# Editing a nanobody against precorrin-2 dehydrogenase

The target is precorrin-2 dehydrogenase from Mammaliicoccus, or possibly one domain of it.

Target sequence: MYPIQLNLKGKHVVIIAGGKIAWRKFSKLKSEPCSIDVIAREFHEHFDTIQLTKHICLIQVDYQREHIAHADLIIIATNQPEK

Starting nanobody (VHH): EVQLQASGGGLVQAGGSLRLSCAASGRTDDIAATAWFRQAPGKEREFVTAIPLVSGSASYTDSVKGRFTISRDNAKNTVYLEMNSLKPEDTAVYYCATQEVGKILLLVNGKEYDYWGQGTQVTVSS

Structure prediction before any mutation:
């Protein structure tokens, strides 16, 4: 049995929500060799600073369970008061 | 420039299945997402489903959830729509469309799509 690969190379990450928590999670992942979708109704202003590519997508849409169907890693980054 | 060819439509009985294809050619490396829209006679064009091509995180309109599945084969530059449990209200011309890389993806708004294919007719008889 092959172990499941633990690094993010070639993996797909889905971040749910677009607030400050989502930005912090995204910021730690953006340099990894993975694809990232951020799914949110609204995006924090820090997201205006990133270069969008075919591997980094900000998707403005109401959440659906299908959004995580192909994800290797799912990050639930709902609104939090902290930073 | 991107060219899109939609195909696979036809006549099917209610409860039946069809598979639509949207083949892209040209500058396909610039495509961020592909979507299917449909337009029934006398109605406005409506969003059906979309898929970001790298990630595969598909979105669906409520009326097709559980019945339709969008998928992609990036090696063939082709996106598919598998339509199951078809109903007469699914009758429409189906269009595929693409959004380019570089902007926030507003999946349900047809005005945000940069390239459109010719439609393919789907007719579901009762």
């Amino acid at each position: 049995m092959y172990p499941i690969q633990l690094n993010l190379k070639g993996k797909h990450v889905v971040i749910i929500a677009g607030g400050k928590i989502a930005w912090r999670k995204f910021s730690k992942l953006k340099s990894e060799p993975c694809s990232i979708d951020v799914i949110a109704r609204e995006f924090h202003e820090h997201f205006d600073t990133i270069q969008l590519t075919k591997h980094i997508c900000l998707i403005q849409v109401d959440y659906q369970r299908e959004h995580i169907a192909h994800a290797d890693l799912i990050i639930i980054a709902t609104n939090q008061p902290e930073k | 420039e991107v060219q899109l060819q939609a195909s696979g439509g036809g006549l099917v009985q209610a409860g039946g299945s069809l598979r639509l294809s949207c083949a892209a050619s040209g500058r396909t490396d610039d495509i961020a997402a592909t979507a299917w829209f449909r337009q029934a006679p006398g109605k406005e064009r409506e969003f059906v489903t979309a898929i970001p091509l790298v990630s595969g995180s598909a979105s669906y309109t409520d009326s097709v959830k559980g019945r339709f599945t969008i998928s992609r084969d990036n090696a063939k530059n082709t996106v598919y729509l598998e339509m199951n449990s078809l109903k007469p209200e699914d009758t429409a011309v189906y269009y595929c469309a693409t959004q380019e890389v570089g902007k926030i993806l507003l999946l349900v708004n047809g005005k945000e799509y940069d390239y459109w294919g010719q439609g393919t007719q789907v007719t579901v008889s009762s």

Numbering is sequential along each chain and follows no antibody scheme. The target site includes strands bearing His12, Asp37 and Cys57 through Gln60, a helix with Glu66 and His67, and loops with Phe43, Leu52 through His55, Gln64 and His70. The binder meets it mainly through its CDR2 and CDR3 loops. All structures and binding outcomes here are computed, not measured.

## S55P and G102Y

With S55P and G102Y, does the modelled binder become less sticky toward the target?

Prediction: Yes, less sticky. In the starting binder, CDR2's Ser55 rests against target His12 and hydrogen-bonds to Asp37, while CDR3's Gly102 grazes target Leu52. The variant has no reliable pose. Proline's lack of a hydrogen-bond donor or tyrosine's bulk could be responsible.

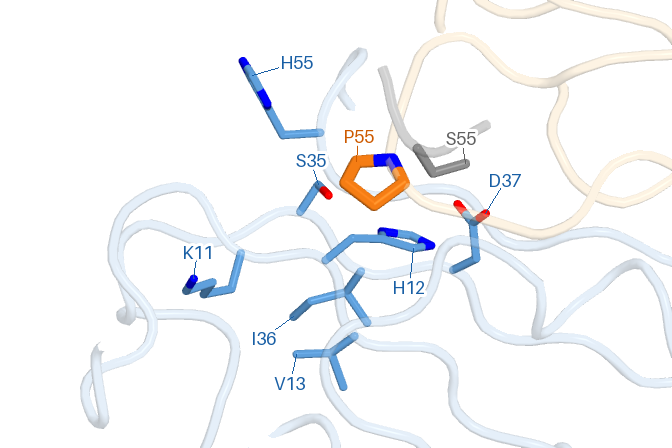
S55P is laid onto the earlier pose near target His12 and Asp37, with the old side chain gray, the new one orange and target residues blue. Only one of the repeated predictions is pictured each time, with dashes for its possible hydrogen bonds; the description keeps to bonds found in a majority of the models.

## I104Y

Is the I104Y variant predicted to bind more tightly than the starting design?

Prediction: No; binding is weaker. Ile104 in CDR3 nestles against the target's hydrophobic Phe43 and Leu58. The variant cannot be placed with confidence, perhaps because tyrosine is too long or too polar for that patch.

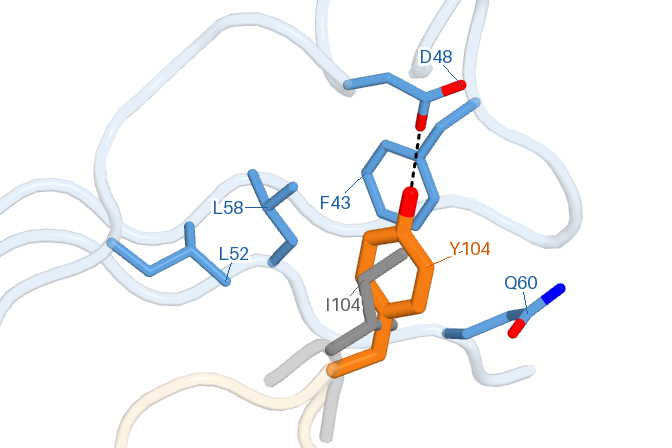
I104Y is shown with target Phe43, Leu52 and Leu58.

## G56S

So if I introduce G56S, does computed binding go down?

Prediction: Yes, it drops. Gly56 in CDR2 only brushes target His70, and the variant's placement is uncertain. That slight contact explains little; the loop may depend on glycine's backbone freedom.

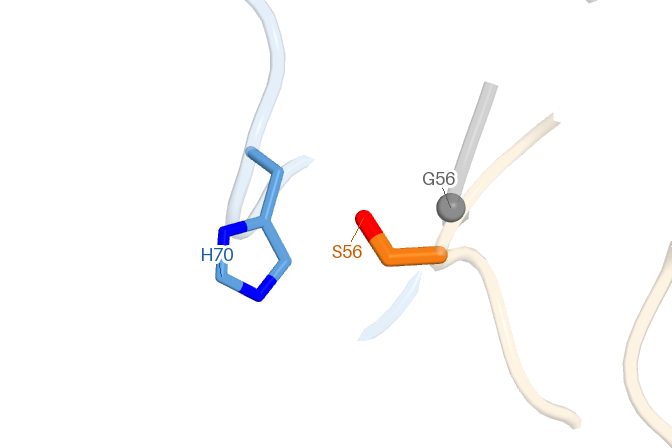
G56S appears beside target His70.

## S57I

Does S57I make the modelled binder less sticky?

Prediction: Yes, less sticky. Ser57 in CDR2 lies against target His67 and hydrogen-bonds to its backbone, as well as to target His12 and Asp37. No dependable pose emerges with isoleucine, which lacks the hydroxyl these polar partners probably favor.

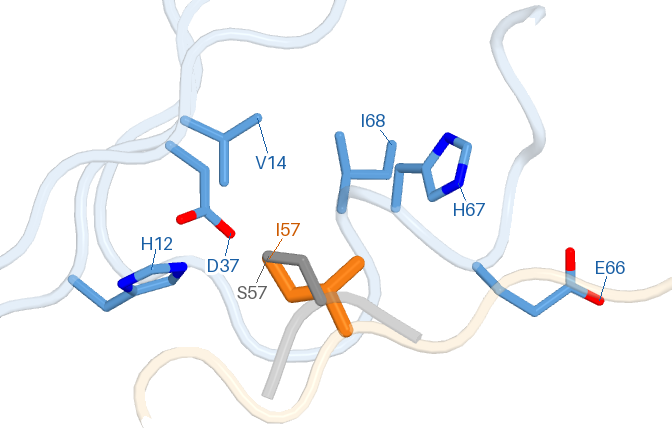
S57I is drawn among target His12, Asp37 and His67.

## D29S and S57Y

Should we expect tighter binding from the variant with D29S and S57Y?

Prediction: No; binding is weaker. Asp29 in CDR1 scarcely reaches target Lys54, whereas binder Ser57 hydrogen-bonds to target His12, Asp37 and His67. The new pose is unresolved. Tyrosine keeps a hydroxyl but may hold it too far from the backbone, though D29S could also contribute.

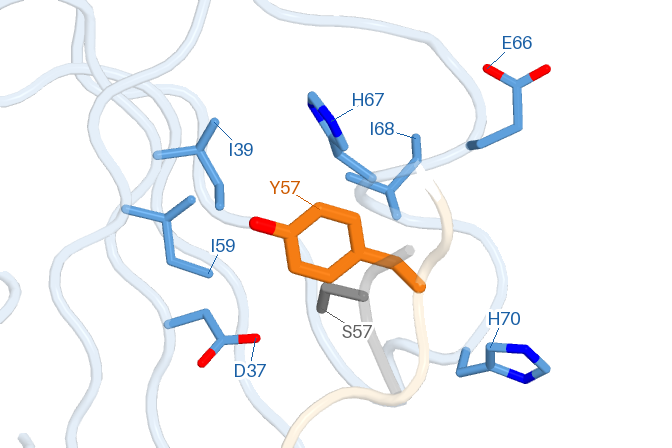
S57Y is shown near target Asp37, His67 and His70.

## V54E and S57L

If I introduce V54E and S57L, does predicted binding go down?

Prediction: Yes, it drops. In CDR2, Val54 leans on target Lys54 and His55, and Ser57 bonds to target Asp37 and nearby histidines. The variant has no trustworthy placement. Glutamate might pair with lysine in principle, but any such benefit appears insufficient when leucine also removes the hydroxyl at 57.

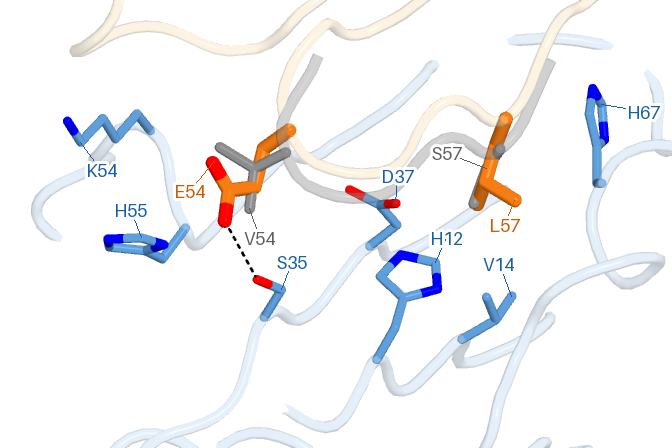
V54E and S57L appear with target Asp37, Lys54, His55 and His67.

## L106N

With L106N, does the modelled binder become less sticky?

Prediction: No, it becomes stickier. Leu106 in CDR3 presses against target Gln60, which asparagine only skims. Reduced contact does not itself explain the gain, but a small amide may suit this polar neighbor better than a greasy side chain does. This variant becomes the best design so far, on which further edits build.

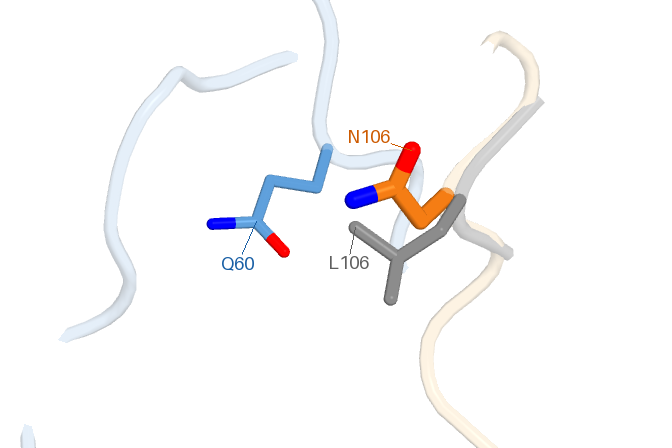
L106N is drawn beside target Gln60.

## L105G

Is the L105G variant predicted to bind more tightly than the best design so far?

Prediction: No; binding is far weaker. Leu105 in CDR3 sits against target Cys57 and Ile59, while its backbone hydrogen-bonds to that of target Leu58 and Gln60, like a neighboring strand. The glycine variant finds no convincing pose. Removing the side chain probably sacrifices packing and loosens this pairing.

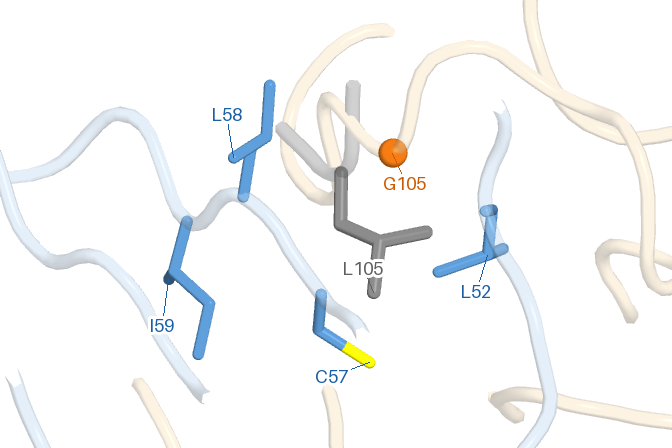
L105G is shown with target Cys57, Leu58 and Ile59.

## L105F

So if I introduce L105F, does computed binding go down?

Prediction: Yes, it drops sharply. Binder Leu105's fit against target Cys57 and Ile59 gives way to an uncertain arrangement. Since both glycine and phenylalanine fare badly, the position seems to need leucine's size and shape as well as its hydrophobicity.

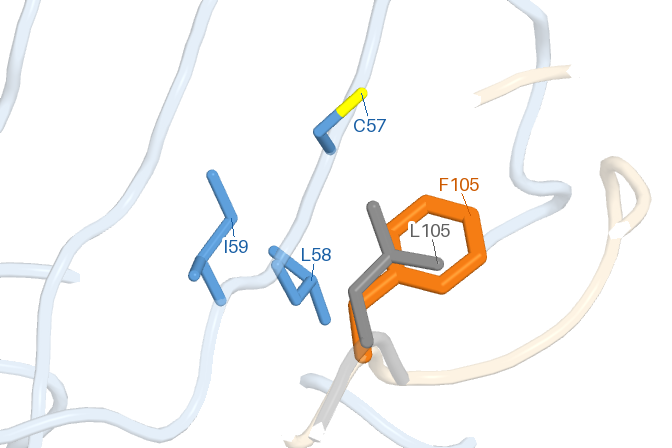
L105F appears alongside target Cys57, Leu58 and Ile59.

## A32V and K103R

Do A32V and K103R make the modelled binder less sticky?

Prediction: No, it becomes stickier. Ala32 in CDR1 has no consistent target contact, whereas valine just reaches target Thr53, Lys54 and Cys57. In CDR3, Arg103 grazes target Leu52 as lysine does. Valine may fill a small gap, but neither edit is isolated. Both carry forward, joining L106N.

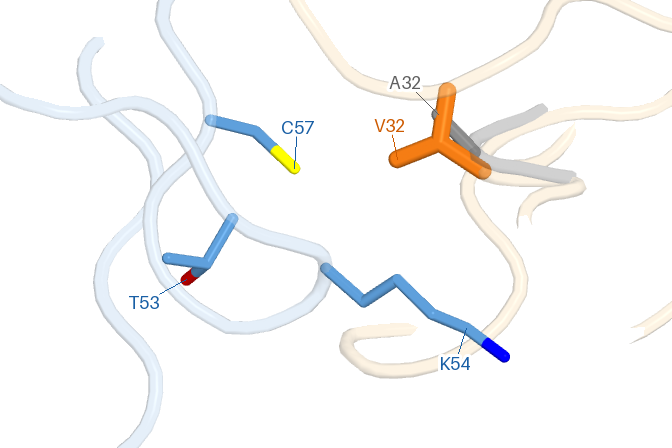
A32V is drawn near target Thr53, Lys54 and Cys57.

## S57Y and L107F

Should we expect S57Y with L107F to bind more tightly than the best design so far?

Prediction: No; binding is much weaker. Binder Ser57 now hydrogen-bonds to target Asp37 and rests on His67, while CDR3's Leu107 contacts target Ile59. With aromatic rings at both positions, the binder cannot be placed reliably. Either ring could crowd the interface.

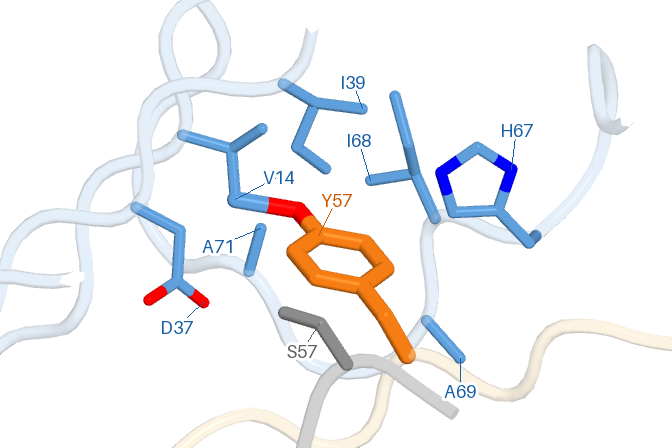
S57Y is shown among target Val14, Asp37, Ile39 and His67.

## V32A and V108Y

If I introduce V32A and V108Y, does predicted binding go down?

Prediction: Yes, it drops. Tyr108 in CDR3 settles against target Val61, where valine has no steady contact, but binder Ala32 gives up the light touches on target Thr53, Lys54 and Cys57. This fits a useful role for Val32 without proving it. A new contact does not guarantee a better design.

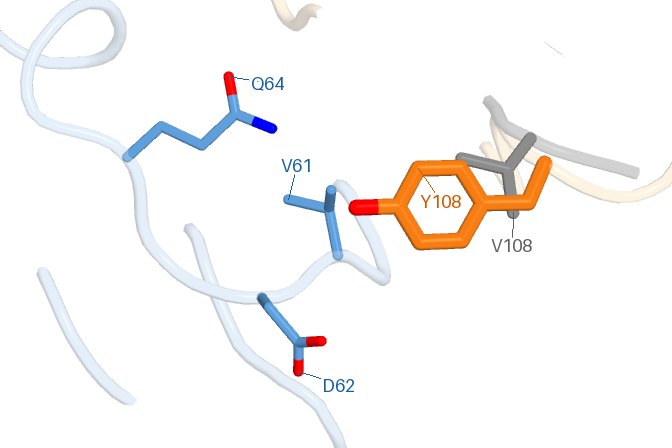
V108Y appears with target Val61, Asp62 and Gln64.

## I104Y on the updated design

Does I104Y make the best design so far less sticky in the model?

Prediction: Yes, far less sticky. Binder Ile104 still lies against target Phe43 and Leu58, and tyrosine again leaves the pose in doubt. A loss in both backgrounds strengthens the inference that this patch prefers a compact hydrophobic side chain.

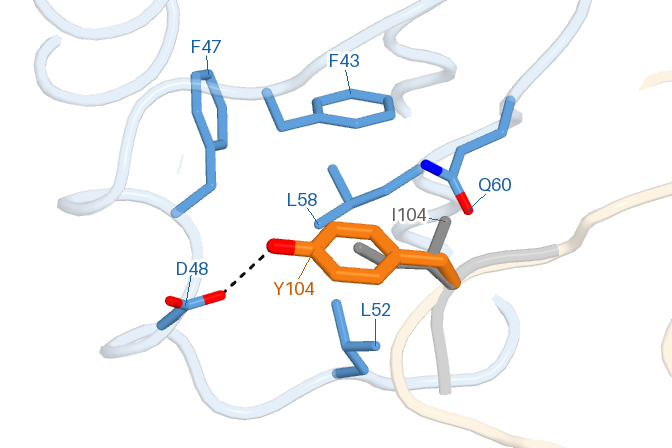
I104Y is drawn with target Phe43, Phe47 and Leu58.

## V54S and N106L

Is the variant with V54S and N106L predicted to bind more tightly?

Prediction: No; binding is far weaker. Beforehand, binder Val54 contacts target Lys54 and His55, and binder Asn106 skims target Gln60; afterward, there is no clear pose. N106L undoes an earlier gain, and serine may lose valine's packing, so both plausibly contribute.

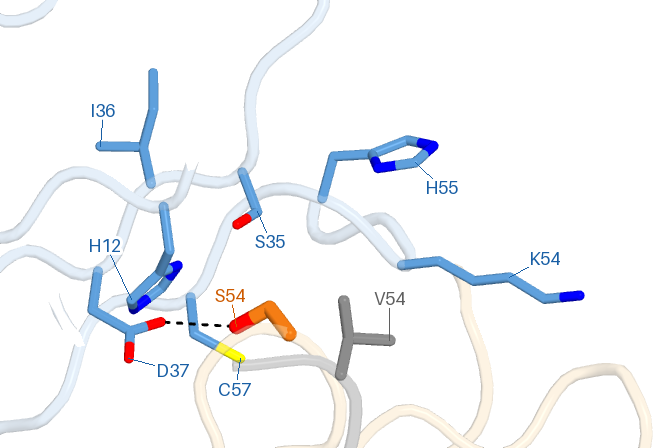
V54S is shown near target Lys54 and His55.

## G56L and G102R

So if I introduce G56L and G102R, does computed binding go down?

Prediction: Yes, it drops steeply. Binder Leu56 meets target His70 more fully than glycine does, while binder Arg102 still only brushes target Leu52.

Elsewhere, CDR3's contacts shift. Its Arg103 gains packing against target Asp48 and a hydrogen bond to that residue's backbone, its Val101 trades target Thr53 and Lys54 for Leu52, and its Leu105 loses target Ile59. Replacing one or both glycines may distort the loops at a cost the new contacts cannot repay.

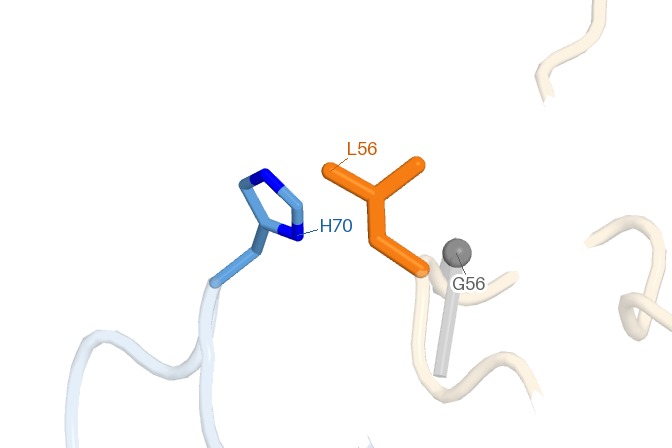
G56L appears next to target His70.

## P52I and S57T

With P52I and S57T, does the modelled binder become less sticky?

Prediction: No, it becomes stickier. In CDR2, Ile52 packs against target Ile59, which proline hardly reaches. Binder Thr57 keeps the hydrogen bond to target Asp37 and the contact with His67. Binder Ser55 also gains packing against target His12, as does framework Lys65 against target Glu66.

Added hydrophobic contact alongside a preserved small hydroxyl is a plausible explanation, although the credit cannot be divided. Both edits carry forward.

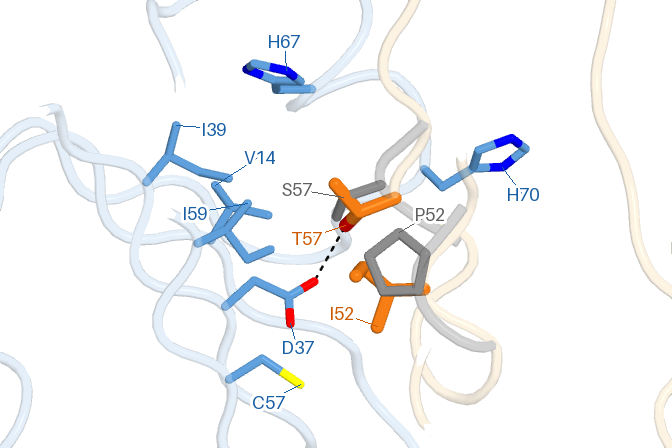
P52I and S57T are drawn with target Asp37, Ile59 and His67.

## A58S

Should we expect the A58S variant to bind more tightly than the best design so far?

Prediction: No, binding is essentially unchanged. At this CDR2 position, alanine and serine both make only glancing contact with target Gln64, Glu66 and His67. The added hydroxyl apparently finds no useful partner, and Ala58 stays.

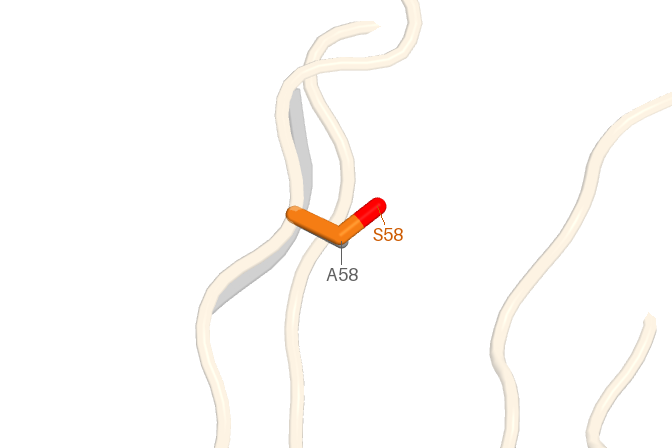
A58S is shown with no target residue close enough to be drawn.

## S55A and T57S

If I introduce S55A and T57S, does predicted binding go down?

Prediction: Yes, it drops a great deal. Binder Ala55 still touches target His12 but loses serine's hydrogen bond to Asp37. Binder Ser57 keeps its own bond to target Asp37 but loses the packing against His67, and framework Lys65 loses target Glu66. The missing hydroxyl at 55 is a likely cause, though T57S may share responsibility.

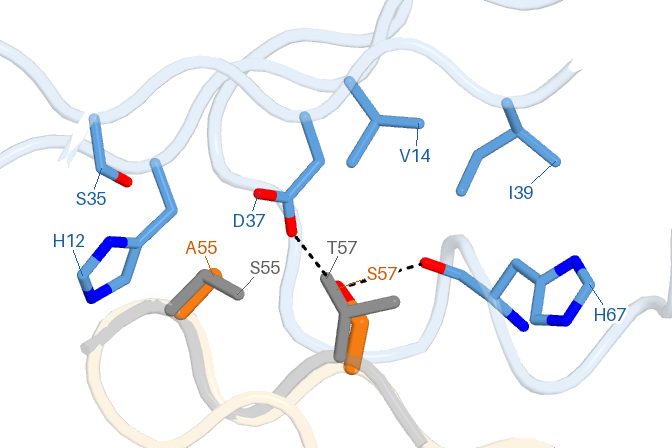
S55A and T57S appear among target His12, Asp37 and His67.

## D29G

Does D29G make the modelled binder less sticky?

Prediction: No, about equally sticky. Binder Asp29 now hydrogen-bonds to target Lys54 through its own backbone, and glycine does the same, which may explain the tolerance. Framework Lys65 loses its contact with target Glu66 at no evident cost. Asp29 stays.

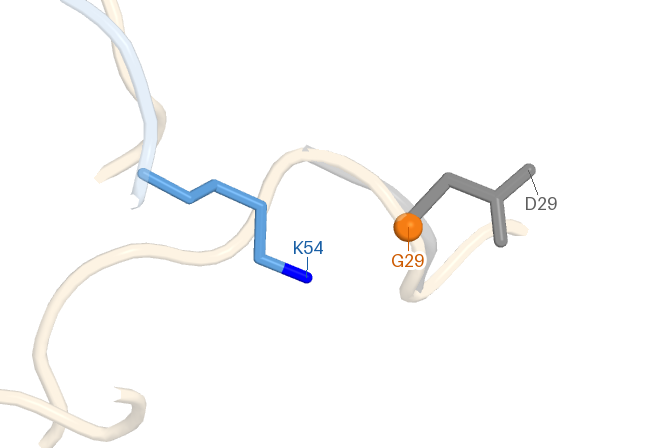
D29G is drawn beside target Lys54.

## The final design and what the target wants

The best design overall carries A32V, P52I, S57T, K103R and L106N. It is predicted to bind far better than the starting design, with a confidently modelled interface.

Final sequence: EVQLQASGGGLVQAGGSLRLSCAASGRTDDIVATAWFRQAPGKEREFVTAIILVSGTASYTDSVKGRFTISRDNAKNTVYLEMNSLKPEDTAVYYCATQEVGRILNLVNGKEYDYWGQGTQVTVSS

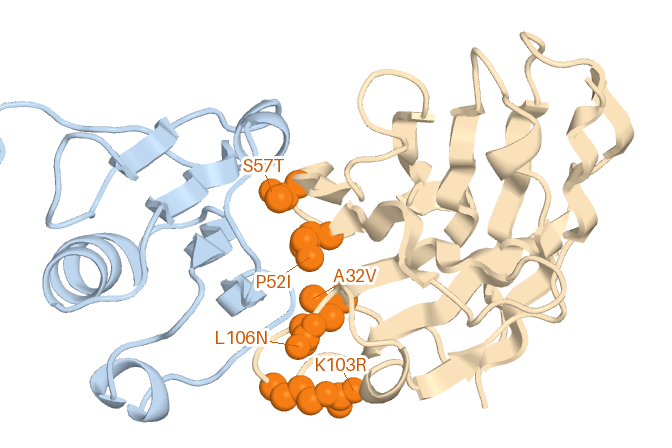
The final complex shows the target in pale blue and the binder in pale orange, with side chains that differ from the start as orange spheres.

In CDR3, the predictions favor branched aliphatic side chains along the target's strand: Ile104 against target Phe43 and Leu58, Leu105 against target Cys57 and Ile59 with its backbone pairing intact, and Leu107 against target Ile59. Binder position 106, beside target Gln60, does better with polar asparagine than with leucine.

In CDR2, they favor small hydroxyl side chains, Ser55 and Thr57, facing target Asp37. Nearby, binder Ile52 meets target Ile59, and binder Val54 meets target Lys54 and His55. Binder Ile52 and Thr57 are supported only as a pair, as are Val32 and Arg103.

Binder Ser59, Tyr60 and Lys65 hold the target's Gln64 to His67 region, and binder Val101 covers target Thr53 and Lys54, although alternatives at these positions are untested.

The predictions disfavor tyrosine at binder position 104, glycine or phenylalanine at 105, large side chains at 57, and replacing Gly56. Variants that replace Val54, Ser55, Gly102 or Leu107 also fare worse, though always alongside another edit. Overall, they favor modest changes that preserve both the hydrogen bonds to target Asp37 and the close hydrophobic fit around target Ile59.